Mutating a nanobody against an archaeal Roadblock/LAMTOR2 domain protein

Target sequence: MVEADKIKELASSLIRGARGNIEVVVIASEDGLPLATEILGKPVDTDAMAAVGAAISGATGSLIAMFESETGKEVVQPRMIDTVLPDGRHLIVKPVGNVLICTLTSERPNLGLIFLLLEDLDRTKE

Starting nanobody: EVQLVESGGGVVQPGGSLRLSCVASRITVSINAMAWYRQTPGNQRDWLATIFTSGSTNYADSVKGRFTVSRDNAKNTVYLQMNSLRPEDTALYYCRDANRGYWGQGTLVTVSS

Structure prediction before any mutation:
Amino acid sequence: MVEADKIKELASSLIRGARGNIEVVVIASEDGLPLATEILGKPVDTDAMAAVGAAISGATGSLIAMFESETGKEVVQPRMIDTVLPDGRHLIVKPVGNVLICTLTSERPNLGLIFLLLEDLDRTKE
Amino acid sequence: EVQLVESGGGVVQPGGSLRLSCVASRITVSINAMAWYRQTPGNQRDWLATIFTSGSTNYADSVKGRFTVSRDNAKNTVYLQMNSLRPEDTALYYCRDANRGYWGQGTLVTVSS
Repeated sequence: MVEADKIKELASSLIRGARGNIEVVVIASEDGLPLATEILGKPVDTDAMAAVGAAISGATGSLIAMFESETGKEVVQPRMIDTVLPDGRHLIVKPVGNVLICTLTSERPNLGLIFLLLEDLDRTKE
Repeated sequence: EVQLVESGGGVVQPGGSLRLSCVASRITVSINAMAWYRQTPGNQRDWLATIFTSGSTNYADSVKGRFTVSRDNAKNTVYLQMNSLRPEDTALYYCRDANRGYWGQGTLVTVSS
């Protein structure tokens, strides 16, 4: 199966499963290149969203490495990074394999549903 | 899938030197914080050194001044230069990607007196 088709289907599946709670999905490479995008509603700058997701993931990795150097012990990886925006939307970045799943939620999202959908990705190989 | 492959371990006399290598696949070492750990039997892995994406480095007190972490971005490889080796440096040495939590298989270093 072509990996690109798999990534595109994943983005579509997240939008459908979130039942309006996720407005944008960008699946990005670790260096911030968009590999797949799905948008429900108004267009957004998906290139910028991919780049921001990579920056957040990189900064979080540096933070983890800093804590590891301070304690001398490995730190359990965060499962996702959740950023609350001023309008109530969340930008949630989840590393899965060698890609980043970047979601932009609705303004009053059902976070329980979104976290369940994203956590299920840890049980799949992407 | 992501792989980290360590090499360069071996047997060396006290006071000797070794250079360990960690070749990464499907991740890019220049944009991930990369670290070296070591482990003796019955113990948790101990952190030794980190090279951050900026190129900044940090070291555990036990190895500071003796070990140097570096990278070669063109070869997607991280190195650990180990000088002035001691018997207590005998361990299995691991490469780690801190961003994603991946580990290599380890390479054995034995410093025999």

The site comprises a helical face of the target, including Gly61, Ala65 and Glu68, flanked by loops carrying Glu30, Glu74 and Gly97. All three CDRs and part of the framework meet it. Numbering is sequential along each chain and follows no antibody scheme. Structures and outcomes alike are computed, not measured. Each step mutates the incumbent, the best design so far.

The first step is Ile27→Leu + Asn32→Lys + Thr50→Gln. In CDR1, Ile27 rests against target Glu30 and Asn32 hydrogen-bonds to it, while Thr50 in CDR2 grazes target Ala65. As a result of these mutations, much predicted affinity is lost. No reliable pose emerges, so a seemingly complementary lysine near Glu30 does not rescue the combination.

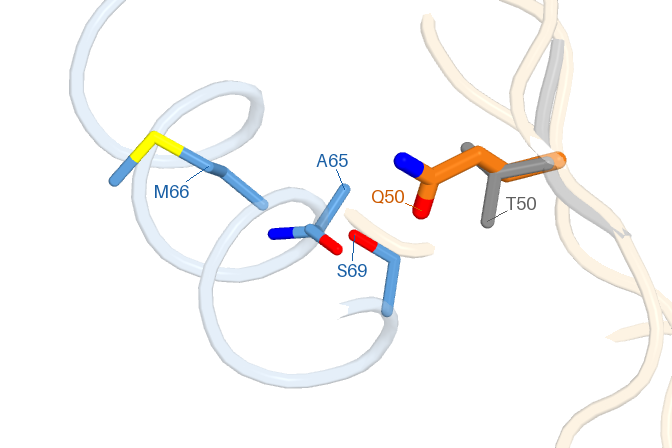
Thr50→Gln overlaid on the earlier pose near Ala65, Met66 and Ser69, with the old side chain gray, the new one orange and target residues blue. Each close-up shows one of several predicted models, with close polar atoms joined by dashes; some don't hold up in repeat predictions, and the text doesn't count them.

Asn32→Tyr + Phe52→Ile replaces the same hydrogen-bonding asparagine and a CDR2 ring lying on target Ser62, Ala65 and Met66. The pair leaves the nanobody a much weaker predicted binder, with no dependable placement. Disruption of either contact could be responsible.

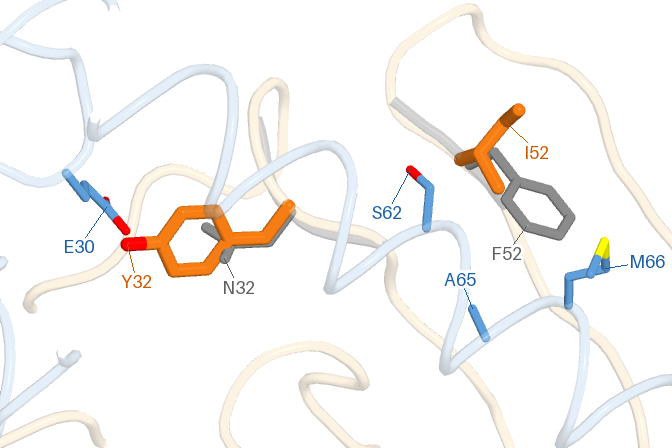
Asn32→Tyr + Phe52→Ile overlaid on the earlier pose, with target Glu30, Ser62, Ala65 and Met66.

In Arg26→Tyr + Ala98→Trp + Gly101→Asn, the CDR1 arginine starts in a salt bridge with target Glu3. In CDR3, Ala98 touches target Ala65 and bonds through its backbone to Gln77, which Gly101 brushes. Per the model, the set probably lowers affinity sharply. The pose is uncertain, but tryptophan may be too bulky so near the helix.

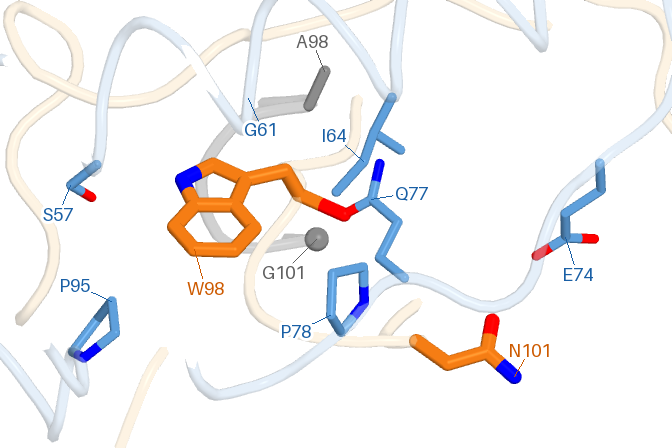
Ala98→Trp + Gly101→Asn near target Gly61, Ile64 and Gln77.

Thr28→Lys + Phe52→Ile revisits the ring and alters a CDR1 threonine that hydrogen-bonds to target Glu30 through both side chain and backbone. Predicted affinity falls steeply, and no trustworthy complex forms. Ile52 has now appeared in two poor variants, though never alone.

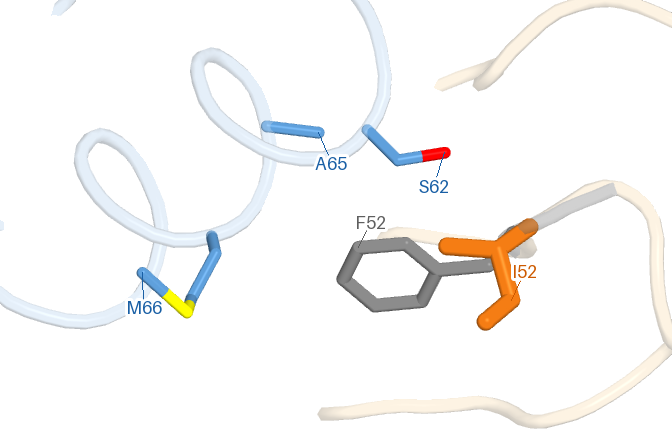
Phe52→Ile overlaid on the earlier pose, with target Ser62, Ala65 and Met66.

Thr50→Ala + Ala98→Val changes two residues beside target Ala65, the first touching it only lightly. The pair leaves the nanobody a stronger predicted binder and becomes the incumbent. Ala50 makes no persistent contact, whereas Val98 keeps the backbone bond to Gln77 and reaches target Ile64 as well as Ala65. Binder Arg96 also gains a salt bridge to target Glu74. A little more hydrophobic surface against the helix is a plausible reason, although neither mutation is isolated.

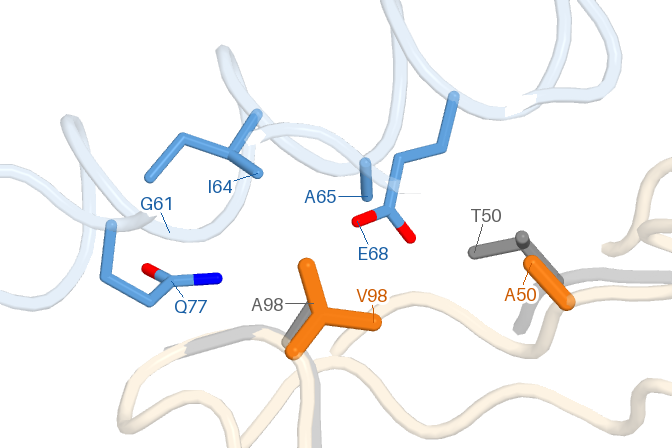
Thr50→Ala + Ala98→Val near target Ile64, Ala65 and Gln77.

Next comes Asn32→Ser + Arg96→Thr + Tyr102→Phe. Asn32 bonds to target Glu30, Arg96 in CDR3 pairs with target Glu68 and Glu74 and bonds to the Val75 backbone, and Tyr102 now only skims target Gly97. Per the model, affinity probably drops greatly. No convincing pose remains, perhaps because threonine has neither the charge nor the reach of arginine.

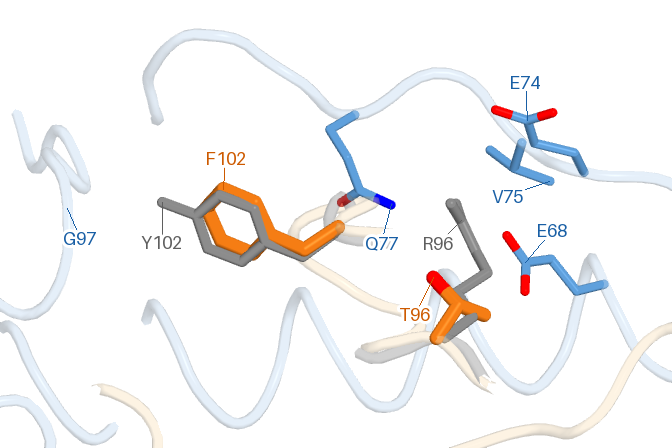
Arg96→Thr + Tyr102→Phe overlaid on the earlier pose, with target Glu68, Glu74, Val75 and Gly97.

Asn32→Leu + Phe52→Glu + Gly101→His alters the partners of target Glu30, of Ala65 and Met66, and of Gln77, respectively. As a result, a great deal of predicted affinity is lost, along with any clear pose. The chemistry looks mismatched, since leucine cannot hydrogen-bond through its side chain and glutamate brings charge to a nonpolar patch.

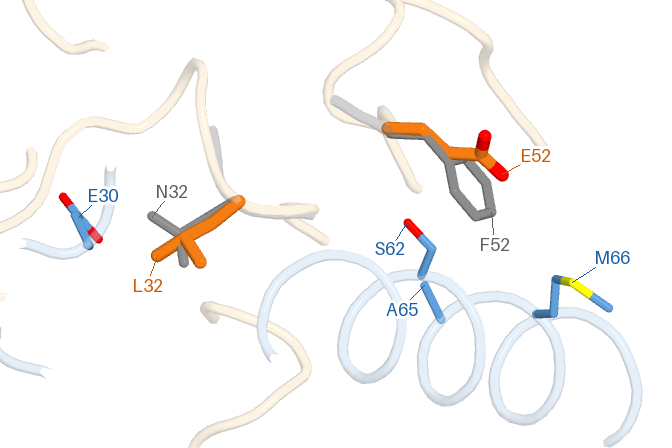
Asn32→Leu + Phe52→Glu overlaid on the earlier pose, with target Glu30, Ala65 and Met66.

Gly101→Ala + Tyr102→Leu changes CDR3 residues that make only glancing contact with target Gln77 and Gly97. It leaves the nanobody a far weaker predicted binder that cannot be placed reliably. The contacts do not explain this, though glycine may permit a loop conformation that other residues resist.

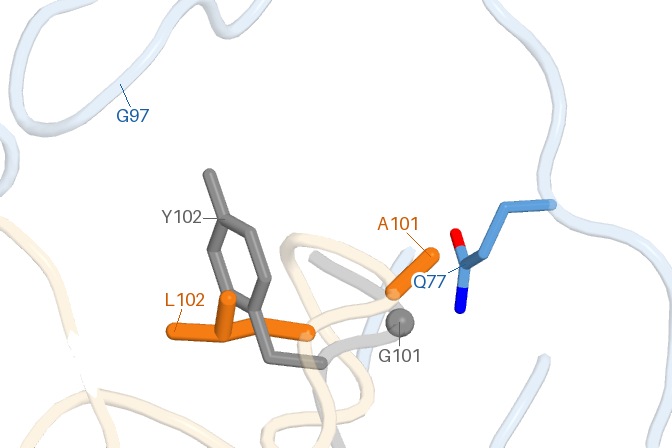
Gly101→Ala + Tyr102→Leu near target Gln77 and Gly97.

In Ile31→Pro + Arg100→Gly, the CDR1 isoleucine lies against target Glu30 and Asp31, and the CDR3 arginine lies along target Pro95 and Asn98 while bonding to the Gly97 backbone. Per the model, the pair probably lowers affinity severely, and the pose is unresolved. Glycine removes the arginine's side chain entirely, and proline may distort CDR1.

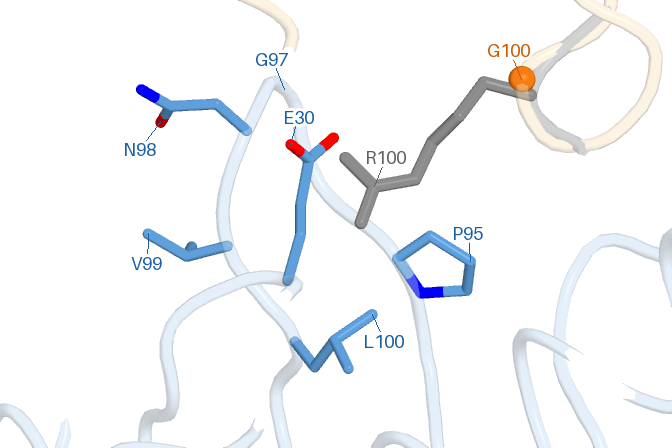
Arg100→Gly near target Pro95, Gly97 and Asn98.

Ile31→Tyr + Phe52→Leu + Tyr102→Phe alters the packing on target Glu30 and Asp31, the ring on Ala65 and Met66, and the slight touch on Gly97. Predicted affinity is essentially neither gained nor lost, and the incumbent stays. Tyr31 keeps the same partners, Leu52 just reaches Ala65, and Phe102 has no lasting contact. Elsewhere the Arg96 bridge to Glu74 disappears, while binder Tyr37 meets target Lys73 and binder Asn99 bonds to the target Ser57 backbone. These changes may offset one another, and a ring at 52 appears dispensable here.

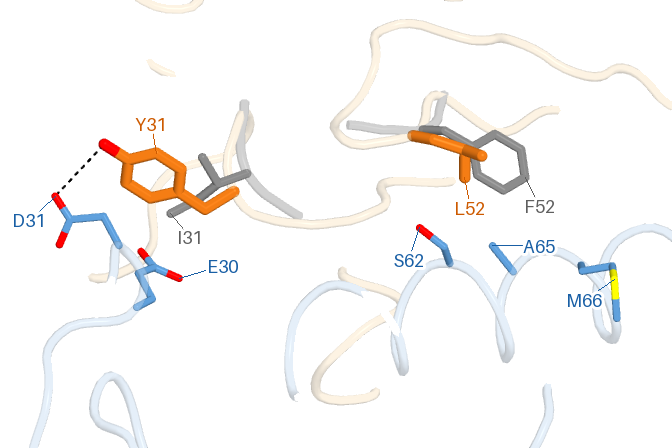
Ile31→Tyr + Phe52→Leu near target Glu30, Asp31, Ala65 and Met66.

Arg96→Tyr + Val98→Arg replaces the partner of target Glu68 and Glu74 and the valine on Ile64 and Ala65. It leaves the nanobody a much weaker predicted binder without a credible pose. Moving the positive charge two residues along probably leaves the glutamates unpaired and crowds a hydrophobic spot.

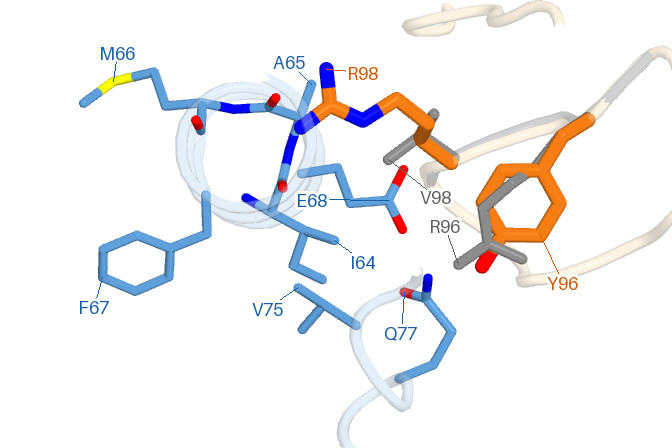
Arg96→Tyr + Val98→Arg overlaid on the earlier pose, with target Ile64, Ala65 and Glu68.

Arg100→Val + Gly101→Asn changes the arginine spanning target Pro95, Gly97 and Asn98 and the glycine beside Gln77. Per the model, affinity probably declines steeply, with no settled arrangement. Lost reach and lost backbone freedom are both possible causes.

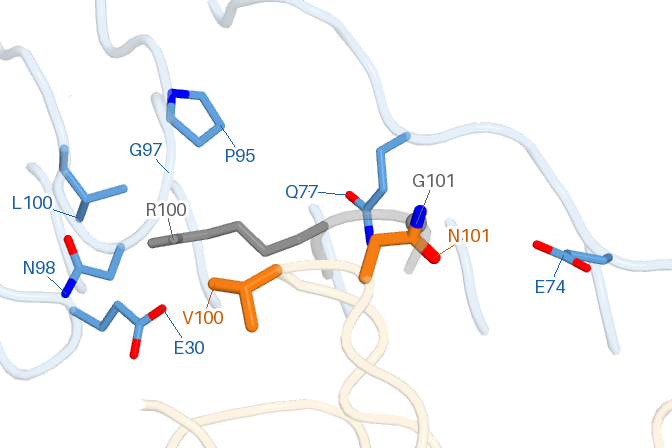
Arg100→Val + Gly101→Asn near target Gln77, Pro95, Gly97 and Asn98.

In Ala33→Ile + Ala50→Thr + Tyr102→Leu, Ala33 of CDR1 starts by grazing target Gly61 and Ala65, Ala50 has no steady partner, and Tyr102 skims Gly97. As a result of these mutations, predicted affinity is gained, and all three are carried forward. Ile33 sits on target Gly61 and Ser62, Thr50 brushes Ala65, and Leu102 makes no regular contact. Binder Ile27 gains target Asn98, and framework Tyr37 and Arg45 add contacts with Glu68 and the Glu74 backbone. Meanwhile Phe52 loses Met66, Val98 loses Ala65 and Arg96 loses its bridge to Glu74. Isoleucine plausibly fills space above the helix's small residues, though the credit is shared. The tolerance of Leu102 here also points toward Gly101→Ala as the earlier liability.

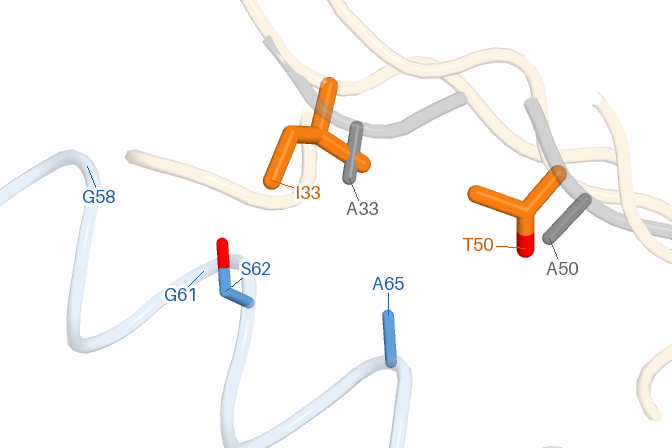
Ala33→Ile + Ala50→Thr near target Gly61, Ser62 and Ala65.

Ile27→Tyr + Ile31→His + Arg96→Thr alters residues touching target Asn98, Glu30 and Asp31, and Glu68 and Val75, respectively. It leaves the nanobody a far weaker predicted binder with no reliable pose. Losing the salt bridge to Glu68 is again a likely contributor.

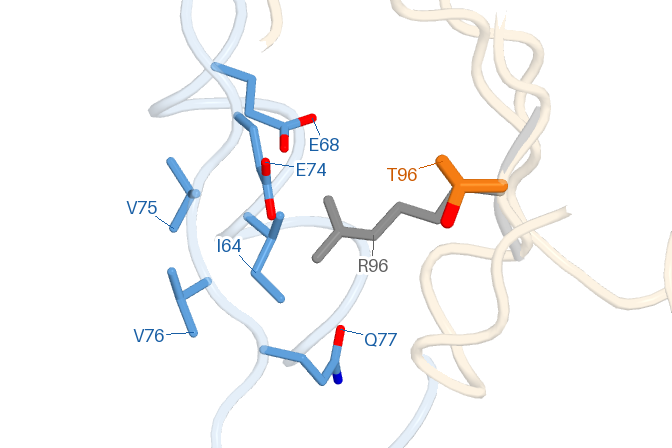
Arg96→Thr overlaid on the earlier pose, with target Glu68, Glu74 and Val75.

Ile31→Phe + Arg96→His + Val98→Phe changes the same residues at 31 and 96, plus the valine now lying on target Gly61 and Ile64. Per the model, it probably lowers affinity greatly, leaving the placement uncertain. Since tyrosine was tolerated at 31, the short, mostly neutral histidine and the bulk at 98 are likelier causes.

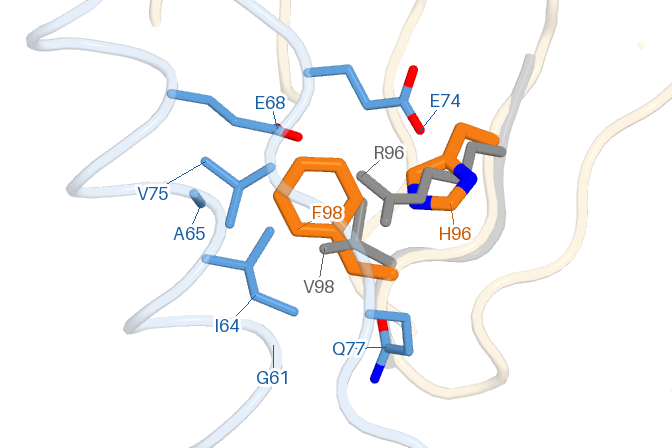
Arg96→His + Val98→Phe overlaid on the earlier pose, with target Gly61, Ile64 and Glu68.

Ile31→Lys + Asn58→Thr + Val98→Thr alters the packing on target Glu30 and Asp31, a light CDR2 contact with Ser69, and the valine on Gly61 and Ile64. As a result, much predicted affinity is lost, and no clear pose survives. Threonine matches valine in shape, so its polarity may matter, but either companion could be responsible.

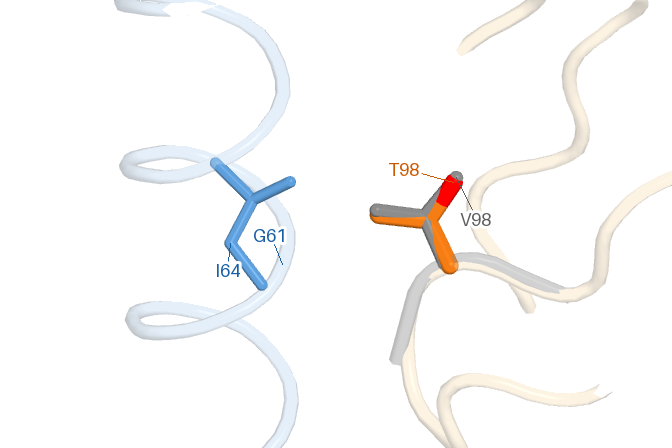
Val98→Thr overlaid on the earlier pose, with target Gly61 and Ile64.

The best design differs from the start by Ala33→Ile + Ala98→Val + Tyr102→Leu. Its predicted binding is far better, and its interface is modelled with moderate confidence.

Final nanobody: EVQLVESGGGVVQPGGSLRLSCVASRITVSINIMAWYRQTPGNQRDWLATIFTSGSTNYADSVKGRFTVSRDNAKNTVYLQMNSLRPEDTALYYCRDVNRGLWGQGTLVTVSS

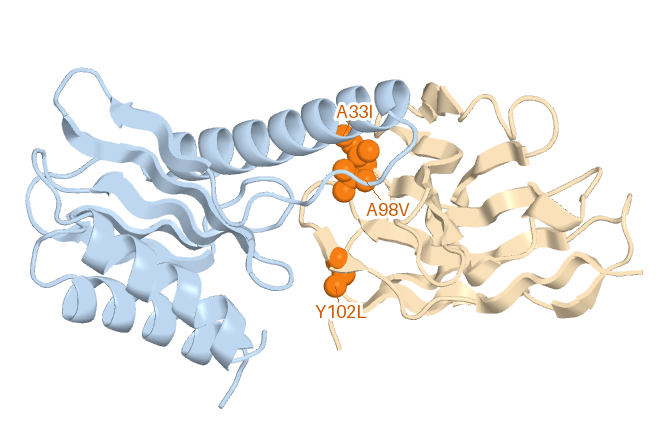
The whole final complex, with the target pale blue, the binder pale orange and side chains that differ from the start as orange spheres.

The predictions favor moderately sized aliphatic side chains at binder positions 33 and 98, covering target Gly61, Ser62 and Ile64, with phenylalanine or leucine at 52. Around this patch they favor retaining Thr28 and Asn32 as hydrogen-bond partners of target Glu30, Arg96 against Glu68, and Arg100 reaching Glu30 and the Gly97 backbone. Framework Tyr37, Arg45, Trp47 and Trp103, never varied, cover the target stretch from Glu68 to Glu74. Positions 50 and 102 appear more permissive. The predictions discourage replacing Asn32, Arg96, Arg100 or Gly101, placing bulky or polar residues at 98, and adding lysines to CDR1 merely because the target is acidic there, although each warning rests on mutations made in combination.